# Mutating an antibody against a 10 kDa chaperonin

How does an antibody grip a surface where acidic and basic side chains crowd around small nonpolar patches? Charged groups can pair up, but they pay a price for leaving water. That is the problem posed by this site on a 10 kDa chaperonin from Hyphomicrobiales.

Target sequence: MPSLAEVHQAQMRRAIEKTGEVLTLRRVVPNAPPIEKQVRGRVMGYAPDELAAGISIGERKVILPADEVEASGFPTPLRKGTDRIVVRGTHLTIVEVDDSTRRIGGELVAYEIRASGA

Starting antibody Fv: VH: QVQLVQSGGEVKKPGASVKVSCKASGYTFTSDRISWVRQAPGQGLEWMGWIDPKFGMTNYEQKFQGRVTMTTDTSTGTAYMELRSLTSDDTAVYYCARDRYNRDTYSYYRGMDVWGQGTTVTVSS VL: DIQLTQSPDSLAVSLGERATINCKSSQSVYAKRYKRNLLAWYQQKPGQPPKLLIYWASTRASGVPDRFSGSGSGTDFTLTISSLQAEDVAVYYCQQYRRVPYTFGGGTKVDIK

Predicted structure:
């Protein structure tokens, strides 16, 4: 029997198939080439009530399925301020990472990331 | 019948590039990834990377990053692997393989279940 | 990166006898999310591409004879051929697909004694 987390991951994967896009996770490594891994994720703007709570209109909400990040080999935890998400050639700086809330049965199912353009 | 048929063997000089094709048939081409694996003479298997044909998403082994480009043509069901700046160390048989990813909603990642026949690339002066 | 160490490098086994091949990974290949060890076994006969035998450490691929079985978890894995047949002369590779880059063991050559 599939677990609740497995069912949710399958639903997330189906949603990514319909509305997701290829993103690059990028981490600068001193004196070495940067770590870059492609993952699928969803990129969207913030709702009006979220903007009213102090999020800038140019910031983006990025939803990354936990299994995509894990399988990519990109290092975790994601580092705010220094890690980047590249979307259609534009480098967005990770400003906040929620790697705690989107859980089912204690299993992380997705990261929710606030990212800011340069 | 699921089948991967690769282009014929090639002889290249150091510094050249090679582009190997892999034509898929018998399944929905965009439903699974294509991995590329090479095998130098008398040696083991070395994974080079994969491409997801639905999204054009790739992940390469770091030693090939910058030298390899994997692409697909979804209209023909064909995957391509181009390796540039060849050296004698690149002499190998190059395989494509169907990398089972999206076949099952609960348990994907079922390994490389169908392999092409291999393409021998020889790099010599 | 996850390194895989196979042992032995080669073995010779009499027809009808048991062959045992070990694979040890430098890190766990267990995926908690899927409750699976993302470890596969491949058979490669001379002059042929590899053929998938086992995935998820212990699940036989379609069309693979019952004499092939996989076991183990975490970092220690075993491929067993319960009764070696002549057509089983090959090199056997373990492979992890838990994390990119995917990696193979060095291979184990199985011959008839």
């Amino acid at each position: 029997m599939p677990s609740l987390a497995e069912v949710h991951q399958a639903q997330m994967r189906r949603a990514i198939e319909k509305t997701g896009e290829v993103l690059t996770l990028r981490r600068v490594v001193p004196n070495a080439p940067p770590i870059e891994k492609q993952v699928r994720g969803r990129v969207m703007g913030y709702a009006p009530d979220e903007l009213a709570a102090g999020i800038s209109i140019g910031e983006r909400k990025v939803i990354l399925p936990a299994d995509e990040v894990e399988a990519s080999g990109f290092p975790t935890p994601l580092r705010k301020g220094t890690d980047r998400i590249v979307v259609r050639g534009t480098h967005l700086t990770i400003v906040e990472v929620d790697d705690s809330t989107r859980r089912i049965g204690g299993e992380l199912v997705a990261y929710e990331i606030r990212a800011s353009g340069a | 019948q699921v089948q991967l048929v690769q282009s014929g063997g090639e002889v290249k000089k150091p510094g050249a590039s090679v582009k190997v094709s892999c034509k898929a048939s018998g399944y929905t081409f965009t439903s699974d990834r294509i991995s590329w694996v090479r095998q130098a003479p008398g040696q083991g298997l070395e994974w080079m990377g994969w491409i997801d044909p639905k999204f054009g998403m790739t992940n390469y082994e770091q030693k090939f990053q910058g030298r390899v480009t994997m692409t697909t043509d979804t209209s023909t069901g064909t995957a391509y692997m181009e390796l540039r700046s060849l050296t004698s160390d690149d002499t190998a048989v190059y395989y494509c393989a169907r990398d089972r990813y999206n076949r099952d909603t609960y348990s994907y990642y079922r390994g490389m279940d169908v392999w092409g026949q291999g393409t021998t690339v020889t790099v010599s002066s | 990166d996850i390194q895989l160490t196979q042992s032995p490098d080669s073995l010779a086994v009499s027809l009808g006898e048991r062959a045992t091949i070990n694979c040890k990974s430098s890190q766990s290949v267990y995926a908690k999310r899927y409750k699976r060890n993302l470890l596969a076994w491949y058979q490669q006969k001379p002059g042929q591409p590899p053929k998938l035998l086992i995935y998820w450490a212990s699940t036989r691929a379609s069309g693979v004879p019952d004499r092939f079985s996989g076991s183990g978890s975490g970092t220690d894995f075993t491929l067993t051929i319960s009764s070696l047949q002549a057509e089983d002369v090959a090199v056997y590779y373990c492979q992890q697909y838990r994390r990119v880059p995917y990696t193979f063991g060095g291979g184990t050559k199985v011959d008839i004694k």

All structures here are modeled, so read every effect on binding as a prediction, not a measurement. Numbering runs sequentially along each chain. Antibody residues carry the label VH or VL, and unlabelled residues belong to the target.

## Design 1: VH Thr105 to Ser and VL Arg98 to Trp

VH Thr105, in CDR-H3, rests against Ala10, while VL Arg98, in CDR-L3, forms a salt bridge with Glu70. Is this variant a stronger binder than the starting design?

Prediction: Yes, stronger. Both mutations enter the running best.

The serine's backbone hydrogen-bonds to Arg13, and the tryptophan lies against Glu70. VH Tyr106 gains contact with Ala10, and VH Tyr108 a hydrogen bond to Arg13. These gains may outweigh the lost salt bridge, but neither mutation can be credited alone.

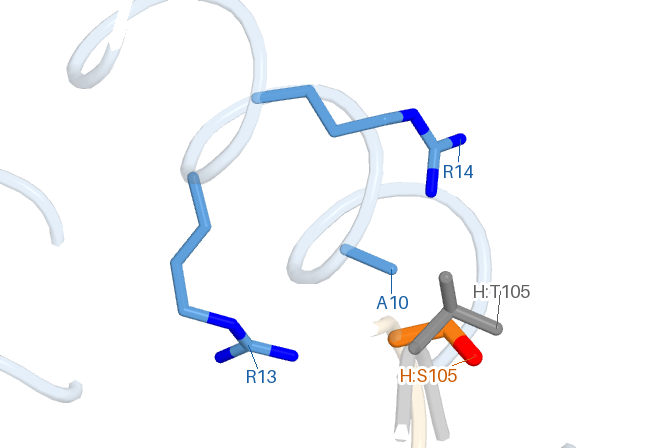
VH Thr105 to Ser near Ala10, Arg13 and Arg14, with the old side chain gray, the new one orange and target residues blue. These views use one predicted model apiece and draw its polar contacts as dashes; some don't hold up in repeat predictions, and the text doesn't count them.

## Design 2: VL Pro101 to Leu

This CDR-L3 proline only grazes Lys37. Which way does affinity move with leucine?

Prediction: Sharply downward, with no reliable pose.

There are no trustworthy contacts to interpret. Proline restricts the backbone, so it may hold this loop in shape.

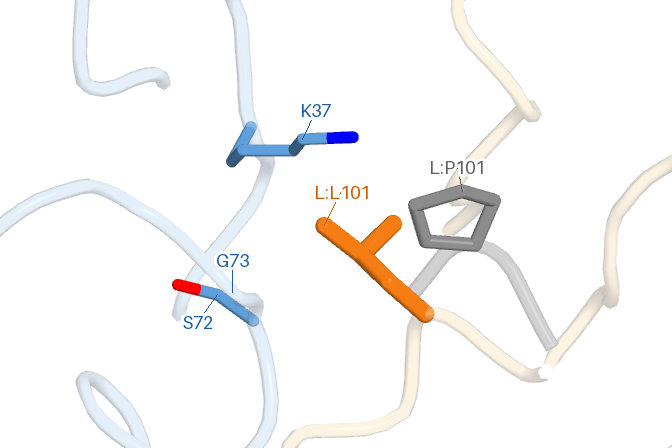
VL Pro101 to Leu near Lys37, Ser72 and Gly73.

## Design 3: VL Arg99 to Gln

This CDR-L3 arginine hydrogen-bonds to the backbone of Glu70. Does glutamine make the binder stickier?

Prediction: Yes, stickier. The mutation joins the running best.

Glutamine keeps the bond and adds contact with Gly73. A backbone partner needs no charge, and a neutral amide is probably cheaper to take out of water.

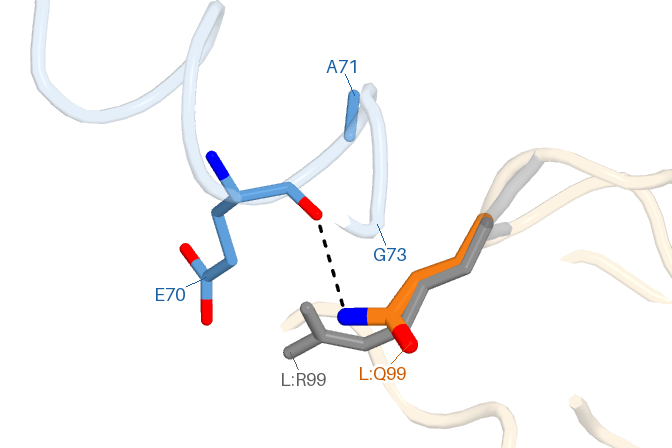
VL Arg99 to Gln near Glu70, Ala71 and Gly73.

## Design 4: VH Asn59 to Ser

This CDR-H2 asparagine touches Gln38 and hydrogen-bonds to its backbone. Is the serine variant a stronger binder than the running best?

Prediction: No, far weaker, and the model cannot place it with confidence.

Serine is polar too, but may be too short to reach the target's strand.

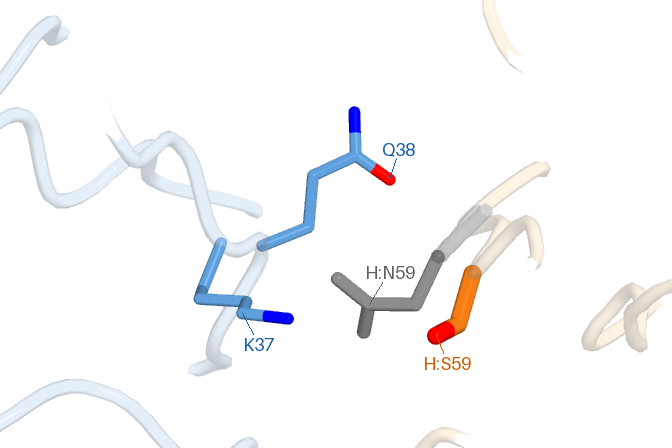
VH Asn59 to Ser near Lys37 and Gln38.

## Design 5: VH Arg33 to Trp

This CDR-H1 arginine sits near Arg40, another positive charge. Which direction does affinity take with tryptophan?

Prediction: Downward.

Tryptophan finds no stable contact. VH Tyr106 loses Val7, VL Gln99 loses Gly73, and VL Tyr34 loses its hydrogen bond to Asp67. The bulky ring may unsettle the interface more than removing the repulsion helps.

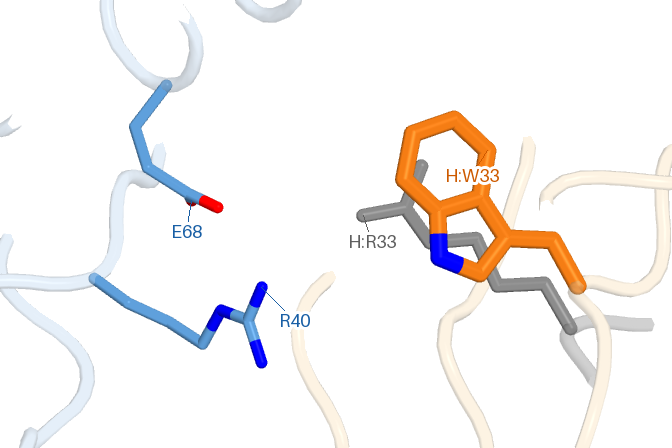
VH Arg33 to Trp near Arg40 and Glu68.

## Design 6: VL Lys35 to Phe

This CDR-L1 lysine just brushes Ser3 and Glu6. Does phenylalanine make the binder stickier?

Prediction: No, about equally sticky. Lysine stays.

The ring meets Ala5, Glu6 and Gln9, VL Arg36 pairs with Glu6, and VL Trp98 reaches Ala71. These contacts do not explain why nothing is gained.

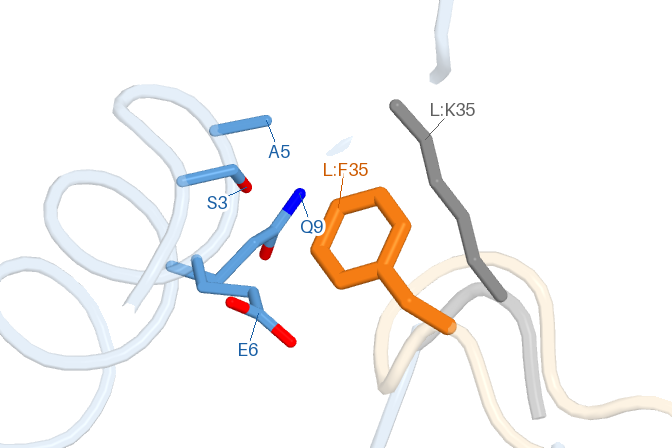
VL Lys35 to Phe near Ser3, Ala5, Glu6 and Gln9.

## Design 7: VH Asn59 to Leu and VH Tyr109 to Leu

VH Asn59 bonds to the Gln38 backbone, while VH Tyr109, in CDR-H3, hardly reaches Ala71. Is this variant a stronger binder than the running best?

Prediction: No, much weaker.

VH Leu59 touches Gln38 without hydrogen bonding, and VH Leu109 makes no lasting contact. The pose shifts: VL Asp1 pairs with Lys37, but VH Lys54 loses its Glu17 salt bridge, and VH Met57 and VH Thr58 lose their hold on Gln38. As with serine, losing the amide may loosen CDR-H2, though the second mutation could contribute.

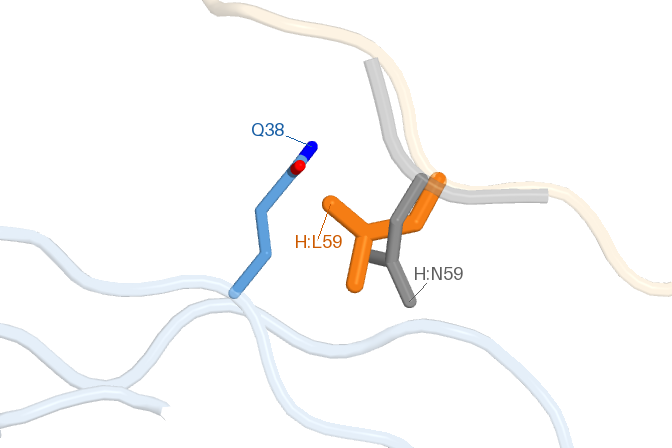
VH Asn59 to Leu beside Gln38, with the old binder laid onto the new pose.

## Design 8: VH Tyr108 to Trp

This CDR-H3 tyrosine lies against Arg13. Where does affinity go with tryptophan?

Prediction: Nowhere; it stays roughly put. Tyrosine remains.

Tryptophan also leans on Arg13, suggesting that either ring can do the job.

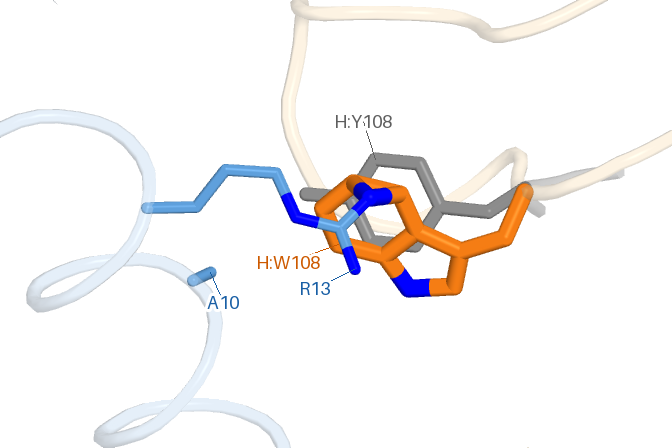
VH Tyr108 to Trp near Ala10 and Arg13.

## Design 9: VL Arg33 to Phe

This CDR-L1 arginine forms salt bridges with Glu70 and Glu107, hydrogen-bonds to Gln9 and the Leu108 backbone, and touches Ala66 and Asp67. Does phenylalanine make the binder stickier?

Prediction: Yes, stickier. The running best takes this mutation.

The ring gives up the polar bonds and settles against Gln9, Ala66 and Asp67. Elsewhere, hydrogen bonds form from VH Lys54 and VH Tyr101 to Glu17, and from VH Gln62 to Pro34. VH Tyr106 leaves Pro2 and Val7, and VL Gln99 leaves Gly73. Covering this patch with a ring may pay better than salt bridges that compete with water.

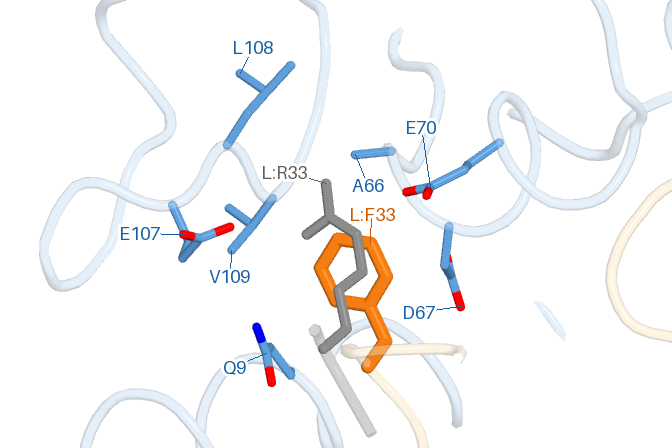
VL Arg33 to Phe near Gln9, Ala66, Asp67, Glu70 and Glu107.

## Design 10: VH Tyr106 to Trp

This CDR-H3 tyrosine now rests on Arg14. Is the tryptophan variant a stronger binder than the running best?

Prediction: No, weaker.

Tryptophan contacts Pro2, Val7 and Ala10 instead. Leaving Arg14 may be costly, but the contacts alone do not settle the cause.

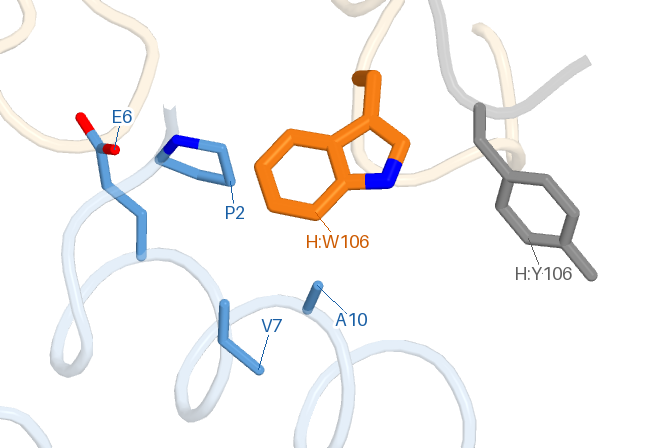
VH Tyr106 to Trp near Pro2, Glu6, Val7 and Ala10, with the old binder laid onto the new pose.

## Design 11: VL Pro101 to Glu

The proline makes only glancing contact with Lys37. Which way does affinity move with glutamate?

Prediction: Steeply downward.

Glutamate does form a salt bridge with Lys37, and VL Tyr34 gains a hydrogen bond to Arg13. Since leucine also fares badly, the likely cost is losing proline's control of the loop.

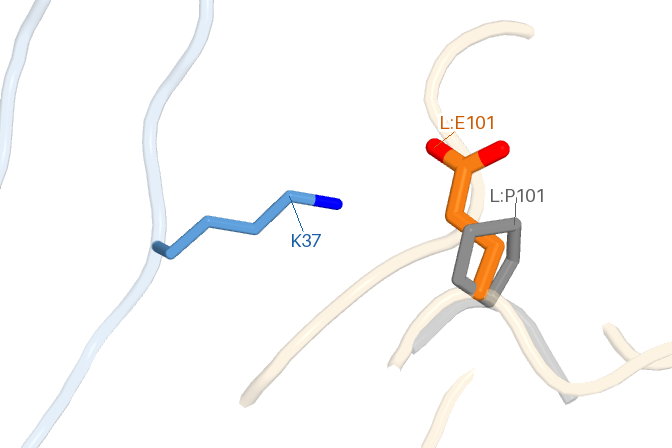
VL Pro101 to Glu beside Lys37.

## Design 12: VH Phe55 to Glu

This CDR-H2 ring covers Glu17, Gly20, Val22 and Arg40. Does glutamate make the binder stickier?

Prediction: No, far less sticky.

Glutamate pairs with Arg40 but leaves the rest of the patch. VH Lys54 loses its bond to the Glu17 backbone, while VH Tyr106 reaches Pro2 and VL Tyr34 bonds to Arg13. Charge pairing seems a poor substitute for broad nonpolar contact here.

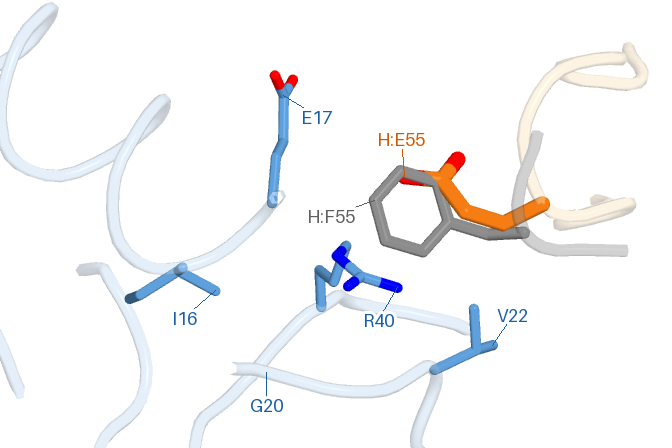
VH Phe55 to Glu near Glu17, Gly20, Val22 and Arg40.

## Design 13: VL Tyr34 to Phe and VL Val100 to Phe

VL Tyr34, in CDR-L1, touches and hydrogen-bonds to Asp67. VL Val100, in CDR-L3, touches Ser72 and bonds backbone to backbone with Ala71. Is this variant a stronger binder than the running best?

Prediction: No, far weaker, and its pose is uncertain.

One mutation removes a hydroxyl and the other adds bulk near a backbone bond. Either or both could be responsible.

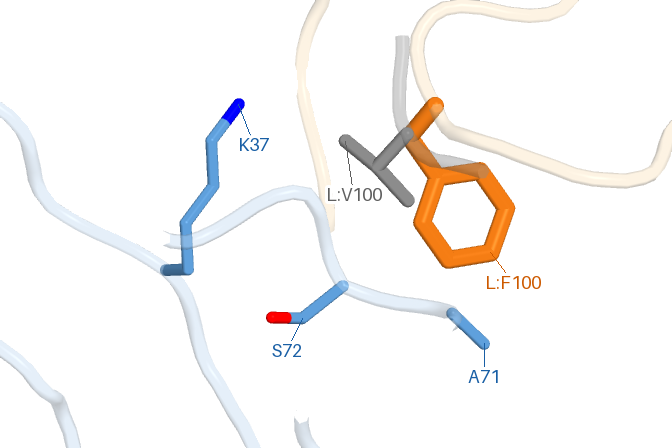
VL Val100 to Phe near Lys37, Ala71 and Ser72.

## Design 14: VL Trp98 to Tyr

The tryptophan spans Glu70 and Ala71. Which direction does affinity take with tyrosine?

Prediction: Downward.

Tyrosine touches and hydrogen-bonds to Glu70 but misses Ala71. VL Gln99 regains Gly73, while VH Tyr101 loses its bond to Glu17. The larger ring's coverage appears worth more than a polar bond, which fits design 1.

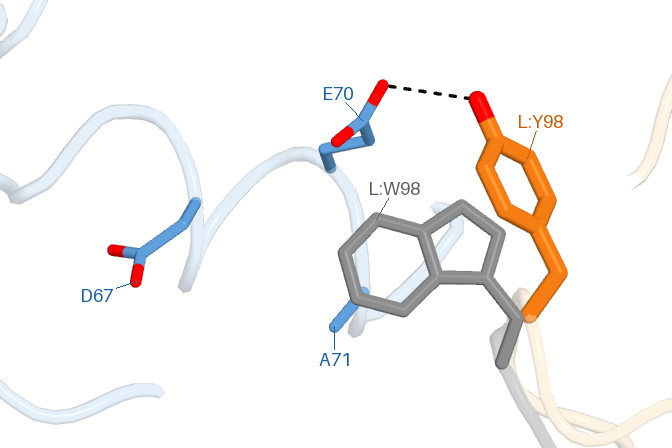
VL Trp98 to Tyr near Asp67, Glu70 and Ala71.

## Design 15: VH Phe55 to Arg and VL Trp98 to Lys

VH Phe55 covers Glu17, Gly20, Val22 and Arg40, and VL Trp98 covers Glu70 and Ala71. Do these mutations make the binder stickier?

Prediction: No, much less sticky.

The arginine pairs with Glu17 and still contacts Arg40, but leaves Gly20 and Val22. The lysine touches only Glu70. Among other changes, VH Arg33 pairs with Glu68 and VH Lys54 loses its Glu17 bond. Lost aromatic coverage is a plausible cause, though the blame cannot be divided.

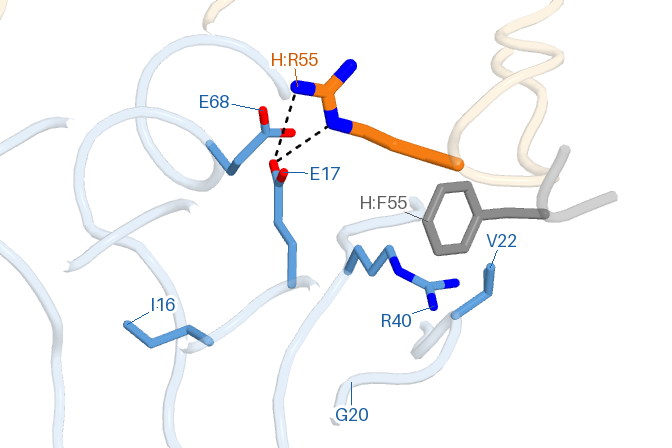
VH Phe55 to Arg near Glu17, Gly20, Val22 and Arg40.

## The final design

Design 9 is the best overall, combining VH Thr105 to Ser, VL Arg98 to Trp, VL Arg99 to Gln and VL Arg33 to Phe. It is predicted to bind far better than the start, with a confidently modeled interface.

Final Fv: VH: QVQLVQSGGEVKKPGASVKVSCKASGYTFTSDRISWVRQAPGQGLEWMGWIDPKFGMTNYEQKFQGRVTMTTDTSTGTAYMELRSLTSDDTAVYYCARDRYNRDSYSYYRGMDVWGQGTTVTVSS VL: DIQLTQSPDSLAVSLGERATINCKSSQSVYAKFYKRNLLAWYQQKPGQPPKLLIYWASTRASGVPDRFSGSGSGTDFTLTISSLQAEDVAVYYCQQYWQVPYTFGGGTKVDIK

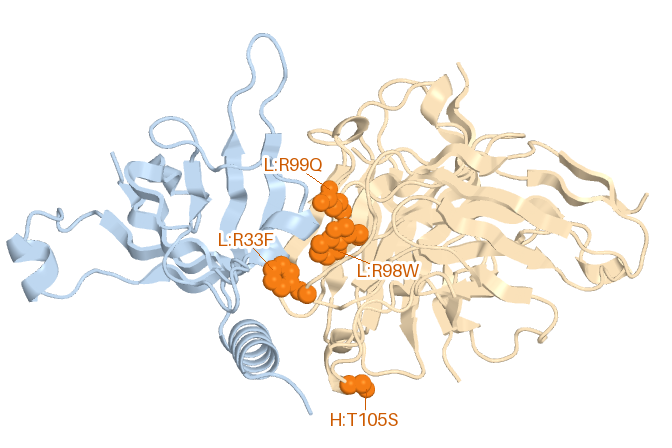
The final complex, with the target pale blue, the binder pale orange and the mutated side chains as orange spheres.

## What this target wants

The predictions favor aromatic rings on the patches between charges: VH Phe55 over Gly20 and Val22, VL Phe33 against Gln9, Ala66 and Asp67, and VL Trp98 across Glu70 and Ala71. VH position 108 accepts tyrosine or tryptophan against Arg13, while VH position 106 prefers tyrosine.

They also favor neutral amides facing the target's backbone, with VH Asn59 at Gln38 and VL Gln99 at Glu70. Keep VL Pro101, which probably shapes its loop. VL Tyr34 and VL Val100 are safest left in place, although they are tested only together.

The modeled results argue against trading a well-seated ring or that proline for a salt bridge, and against putting tryptophan at VH position 33 to relieve charge repulsion. Extra contacts alone do not ensure a better prediction.